# Nanobody mutations at the surface of a Verrucomicrobiota nucleotidyltransferase

The surface covered by the nanobody ran from a helical face rich in charged residues, across a hydrophobic patch and a short strand, to a nonpolar site beside an aspartate. It belonged to a nucleotidyltransferase from Verrucomicrobiota. All structures and effects on binding described here came from computation, and none from experiment.

Target sequence: MNNPHFILQTLDRHLDHPVELTLYGRGALALGFPSHEAKHETTQDVDAIIPLVQLDELRADEQFWDARDATNAELAGRGLYLTHLFTDADVFLRPEWLRHRVPIPSSFPHLRLFRPATIDFILTKMMRGDDREDLSDIEFLLRQEPVTEAELRAAFACARVPEFQELHDAFRAAQPKVLQLARLLAGKS

Starting nanobody: QVQLVESGGGLVQAGGSLRLSCAASGRTSRLQTLGWFRQAQGKEREFVATILKIDGATYYTNSVKGRFTISRDDATNTVYLQMNSLKPEDTAIYYCAAELIGSFALVSRVDFYLYWGQGTQVTVSS

Residues were numbered sequentially along each chain, without an antibody numbering scheme. In the starting model, the binder's CDR1 faced target E62, D66 and D69, and its CDR2 touched target H84, F86 and F164. CDR3 covered the ground from target R59 and W65 to D90 and L167. Each trial mutated the best binder so far, termed the template, and was compared with it.

## CDR1 and the acidic helix

Trial 1 combined R30Q and I54Y, and predicted binding showed essentially no change from the template. In CDR1, R30 had formed salt bridges with target E62, D66 and D69. Glutamine replaced these with hydrogen bonds to D66 and D69 and still packed on W65. In CDR2, tyrosine kept the isoleucine's contacts with target H84 and F86 and added a hydrogen bond to H84. Either the charge was dispensable or the two mutations offset each other, and neither was kept.

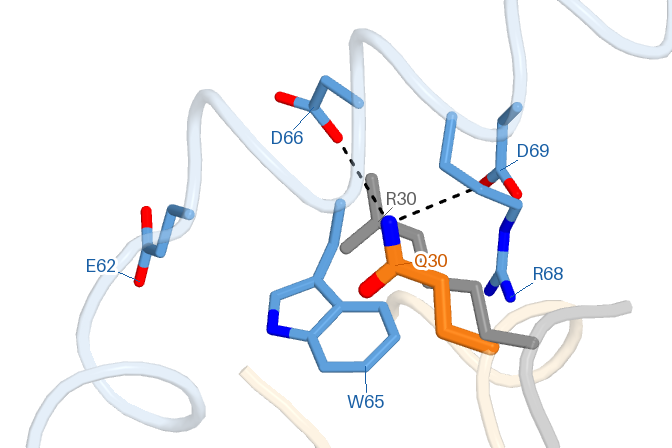
R30Q beside target E62, W65, D66 and D69, with the old side chain in gray, the new one in orange and target residues in blue. In every panel, a dashed line is a polar contact in that particular model; a bond that most other predictions lack is treated as absent in the text.

In trial 2, the R30W variant was predicted to bind better than the template. Tryptophan gave up the salt bridges, packed on target E62 and W65 and hydrogen-bonded to D66. Binder S29 gained a hydrogen bond to target D69, while binder Y59 lost contact with target F164. A broad ring that can also donate a hydrogen bond may have suited this helix better than a flexible cation. R30W entered the template.

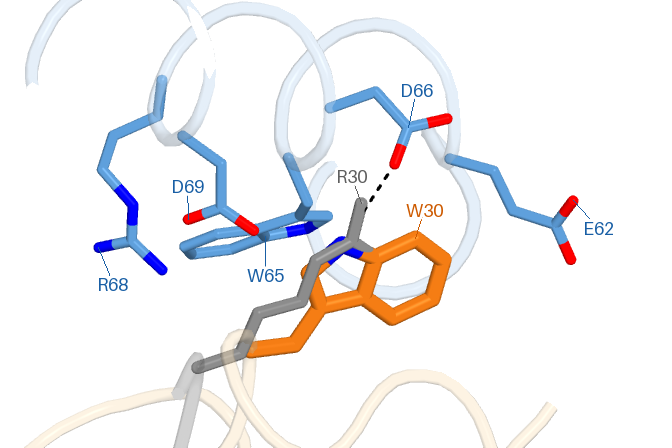
R30W beside target E62, W65, D66 and D69.

## CDR3, from target R59 to the D90 site

In trial 3, Y113L with L114Y was neither a gain nor a loss in modelled binding. Binder Y113 had only grazed target R59, and leucine made no lasting contact. Tyrosine at 114 lay against R59 as leucine had, and binder F112 gained contact with target L55. The interface was little altered, and the template was retained.

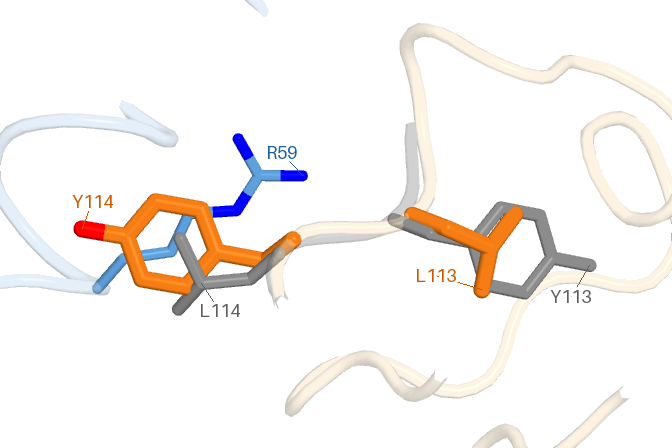
Y113L and L114Y near target R59.

Once L100Y and L106P were introduced in trial 4, predicted affinity was far lower. Binder L100 had packed on target R59 and W65, and L106 on target T87 and A89. The variant could not be placed reliably on the target, so its contacts were unknown. A bulkier ring or a proline-constrained backbone could have disrupted CDR3, but the two effects could not be separated.

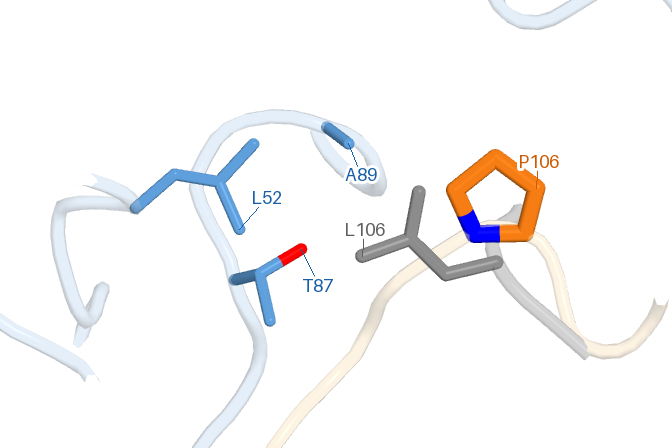
L106P near target L52, T87 and A89, with the variant laid onto the template's pose.

In trial 5, E99N produced a loss in computed binding. The binder's glutamate had formed a salt bridge with target R59, which the shorter, neutral asparagine scarcely reached. Loss of that charge pair was the likely cause, and E99 stayed.

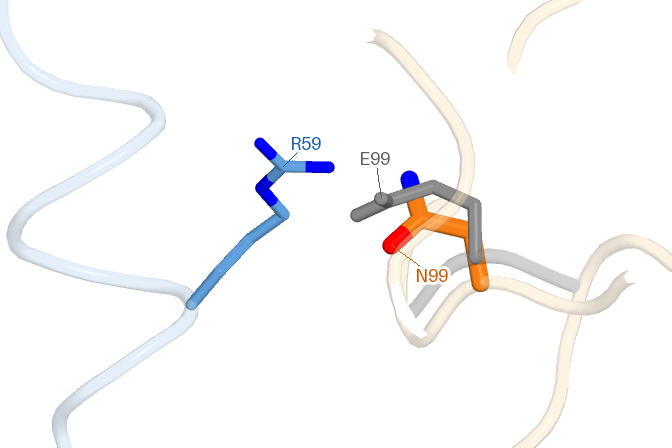
E99N beside target R59.

Trial 6, L114A, left predicted binding about level with the template and was not adopted. Alanine still touched target R59, suggesting that the rest of the leucine side chain contributed little.

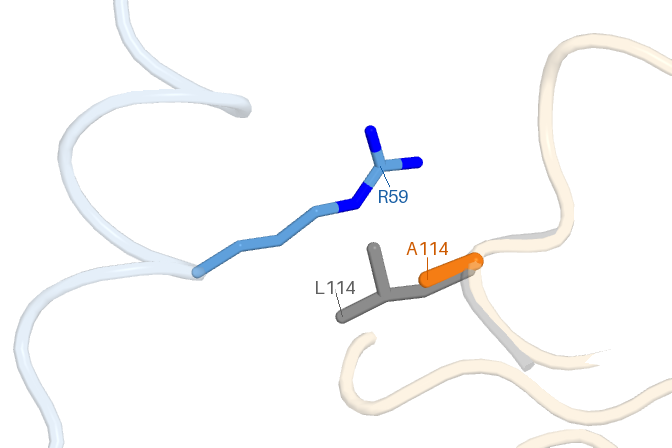
L114A beside target R59.

In trial 7, the variant carrying E99D and L114M was predicted to bind about as well as the template. Aspartate preserved the salt bridge to target R59, and methionine preserved the packing against it. Binder W30 and Y59 picked up contacts with target D66 and F164, respectively. The shorter acid was thus tolerated in this combination, but neither mutation was carried forward.

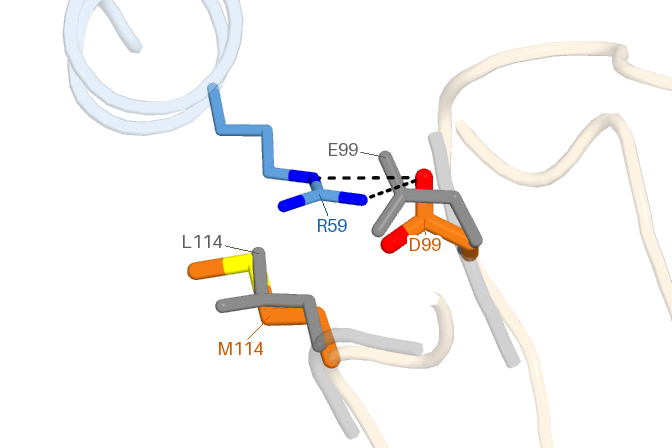
E99D and L114M beside target R59.

S103N, in trial 8, was a step backward in modelled binding. Serine had hydrogen-bonded to target D90, and asparagine bonded to both D90 and T87. However, binder L106 lost its packing on target T87, and binder I54 lost its packing on target T83. Accommodating the amide's new bond may have displaced these neighbors, and the mutation was dropped.

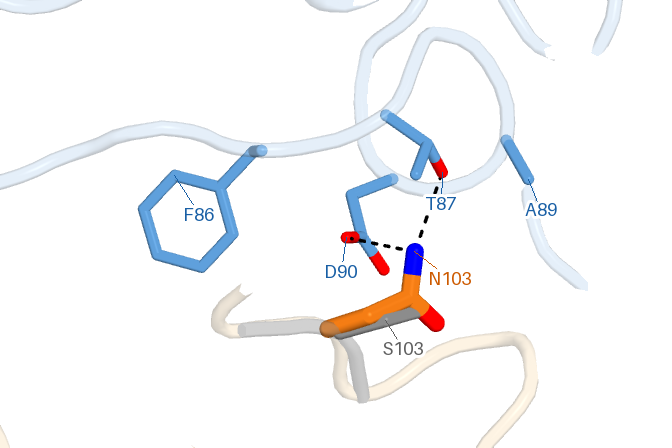
S103N beside target F86, T87 and D90.

With F112Y in place in trial 9, expected affinity was essentially unchanged. Either residue hydrogen-bonded to target R59 through its backbone, and the added hydroxyl found no partner on the target. The template stood.

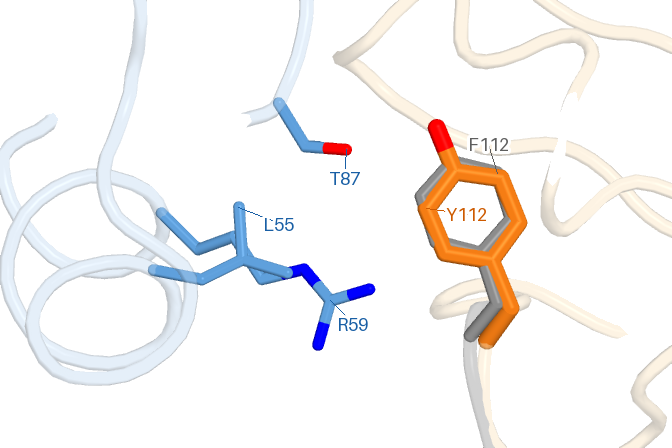
F112Y near target L55 and R59.

In trial 10, A105H reduced predicted binding. Alanine had packed on target A89 and D90. Histidine kept the backbone hydrogen bond to D90 but left A89 for target P162, F164 and L167, the very residues with which binder F104 lost contact. The polar ring appeared to have pushed phenylalanine out of a nonpolar site that suited it better. New backbone hydrogen bonds elsewhere did not compensate, and A105 stayed.

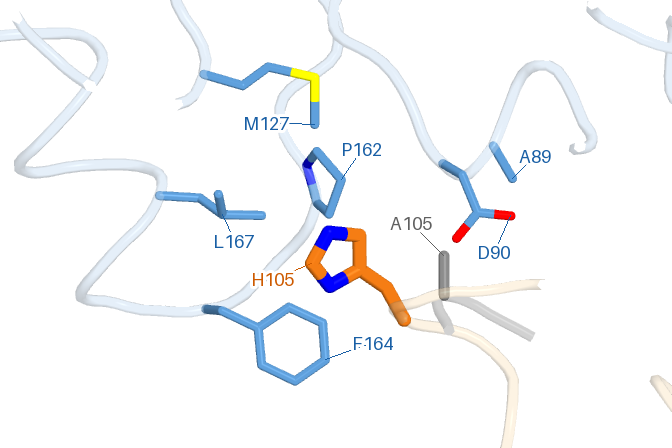
A105H among target A89, D90, P162, F164 and L167.

## The hydrophobic patch and its borders

Trial 11 paired V110P with F112M and gave a predicted improvement on the template. Neither valine nor proline at 110 held a contact with the target. Methionine at 112 lost the backbone hydrogen bond to target R59 but packed on target L52 and L55. Binder L106 moved from target T87 to target L52, and binder A105 reached target P162. Flexible methionine may have fitted the leucines better, or proline may have steadied the loop. Both mutations entered the template, with their separate effects unresolved.

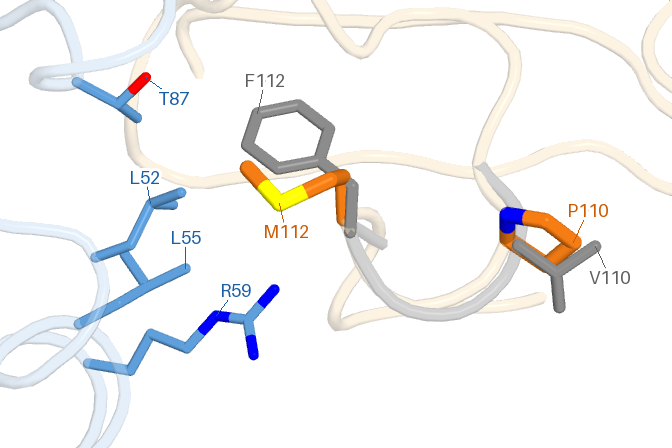
V110P and F112M near target L52, L55 and R59.

In trial 12, the S103H variant bound about as well as the template in the model. Histidine gave up the serine's hydrogen bond to target D90 and only brushed F86, T87 and D90, while the binder's own L52 gained contact with target F86. The hydrogen bond therefore seemed dispensable, and size alone could not explain the earlier result with asparagine. The template was unchanged.

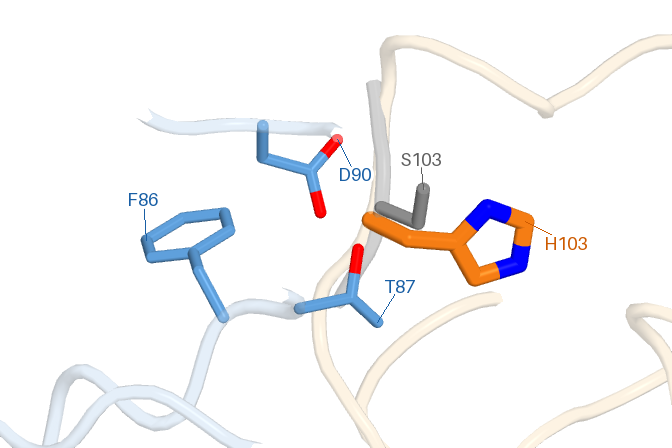
S103H beside target F86, T87 and D90.

In trial 13, I101F with S103T was neither an advance nor a setback for computed binding. Phenylalanine retained the isoleucine's contacts with target I50, L55 and W65 and also reached L58. Threonine, like serine, hydrogen-bonded to target D90, and binder W30 lost its packing on target D66. The patch apparently had room for a larger hydrophobic group, but the pair was not kept.

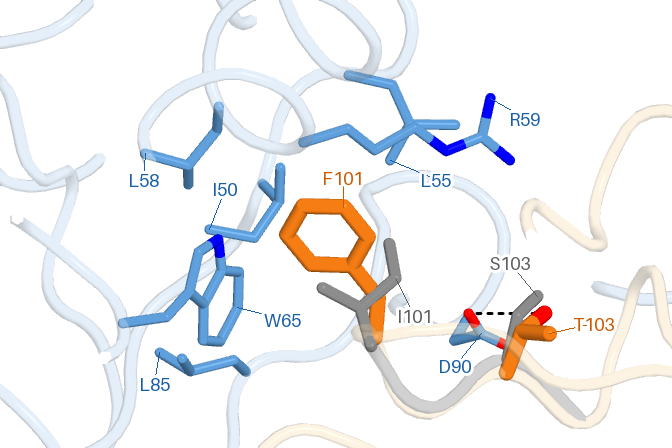
I101F and S103T with target I50, L55, L58, W65 and D90.

Once Y113V was made in trial 14, predicted affinity was much lower. Both residues made only glancing contact with target R59, so direct contacts did not explain the loss. Binder A105 and L106 lost their packing on target P162 and L52, respectively. Leucine had been tolerated here alongside L114Y in an earlier template, so the short, β-branched valine may have altered the shape of CDR3. Y113 was retained.

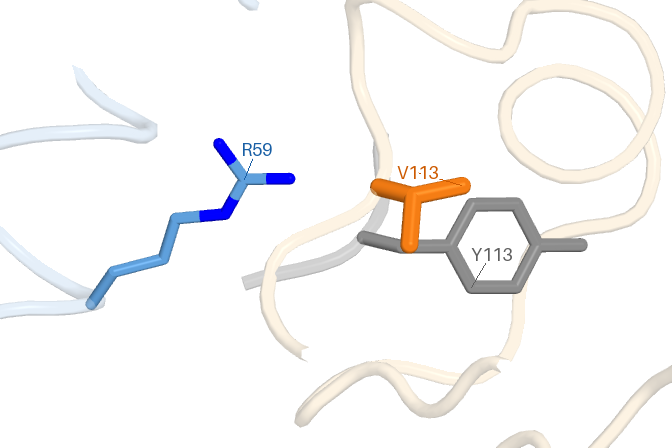
Y113V near target R59.

## The helical face and the adjoining strand

In trial 15, T28H with S103H produced a gain in modelled binding. In CDR1, T28 had made no persistent contact. Histidine there packed on target E62, W65 and D66, and hydrogen-bonded to D66 and to the backbone of E62 and D66. Binder W30 shifted from target E62 and W65 to R68 and T83, and binder R27 gained a salt bridge with target E62. H103 again lacked the serine's bond to target D90. Because S103H alone had been neutral on the same template, T28H probably supplied the gain, its ring providing both packing and polar bonds. Both mutations were carried forward.

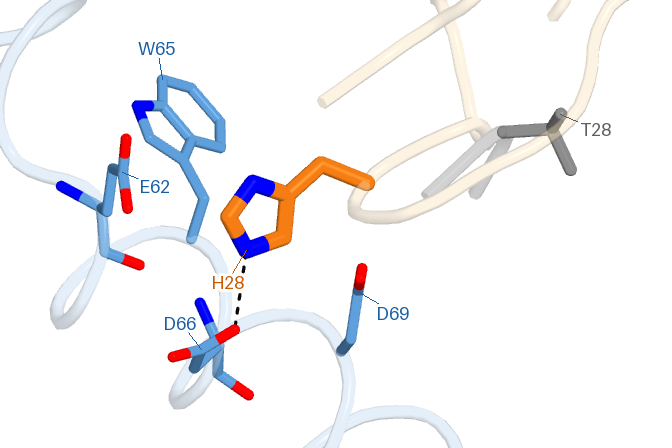
T28H against target E62, W65, D66 and D69, with the old binder laid onto the new pose.

Trial 16, E99D alone, was a large predicted regression from the template. The salt bridge to target R59 persisted, but binder G102 lost its backbone hydrogen bond with target T87, and binder Q32 lost contact with target F86. The shorter acid may have pulled the loop out of position to reach R59. Its tolerance in trial 7 had involved a different template and the accompanying L114M, so the effect appeared to depend on context.

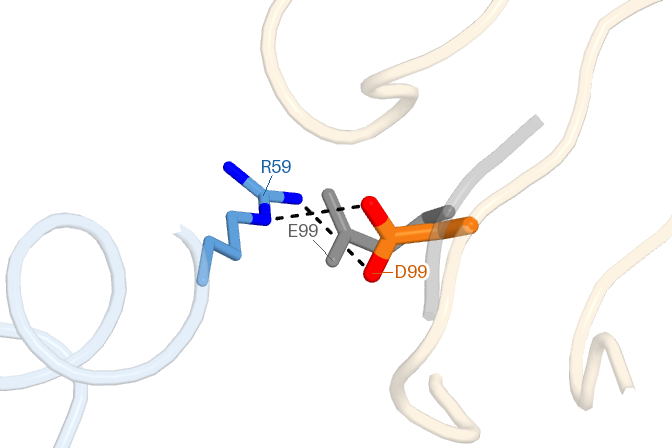
E99D beside target R59.

In trial 17, the G102R variant was predicted to bind far worse than the template. Glycine had formed backbone-to-backbone hydrogen bonds with target L85 and T87. Arginine kept only the bond to L85 and packed on target F86, while binder Q32 and L52 both lost contact with that ring. Close pairing with the strand probably left little room for a long side chain, and G102 stayed.

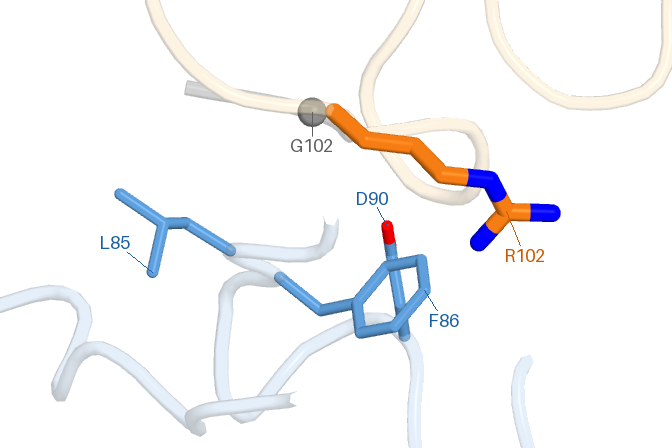
G102R beside target L85, F86 and D90.

E99W, in trial 18, was a large step backward in computed binding. Tryptophan packed on target R59 but could not form the salt bridge. In CDR1, R27 also lost its salt bridge with target E62, and H28 lost its hydrogen bonds to target D66. Together with the asparagine and aspartate variants, this suggested that both the charge and the length of glutamate mattered.

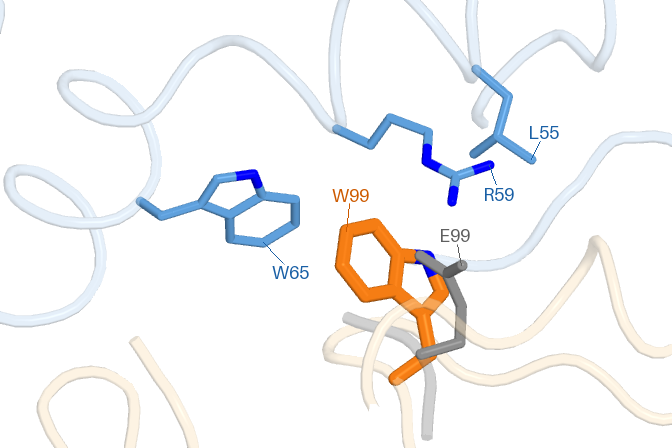
E99W near target L55, R59 and W65.

## The interface as a whole

The best design overall came from trial 15 and carried T28H, R30W, S103H, V110P and F112M. It was predicted to bind far better than the starting nanobody, and its interface was modelled with confidence.

Final nanobody: QVQLVESGGGLVQAGGSLRLSCAASGRHSWLQTLGWFRQAQGKEREFVATILKIDGATYYTNSVKGRFTISRDDATNTVYLQMNSLKPEDTAIYYCAAELIGHFALVSRPDMYLYWGQGTQVTVSS

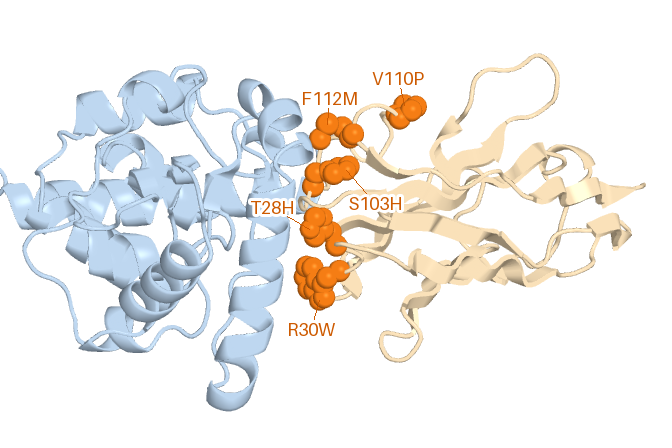
The whole final complex, with the target in pale blue, the binder in pale orange and side chains that differ from the start as orange spheres.

On the acidic helix, the predictions favored rings capable of both packing and hydrogen bonding at binder positions 28 and 30, with R27 supplying salt bridges. Target R59 was best matched by glutamate at 99. The hydrophobic patch around target L55 and W65 was served by nonpolar side chains at binder 100, 101 and 112, with M112 favored in combination with P110. The target strand called for glycine at binder 102, and the site lined by target P162, F164 and L167 suited binder F104 with a small neighbor at 105.

Binder position 114 accepted varied side chains, and 103 accepted several, though not asparagine. The predictions argued against replacing E99, adding bulk at 102 or 105, placing valine at 113, or combining L100Y with L106P. Across the interface, they did not favor new contacts that came at the expense of established ones.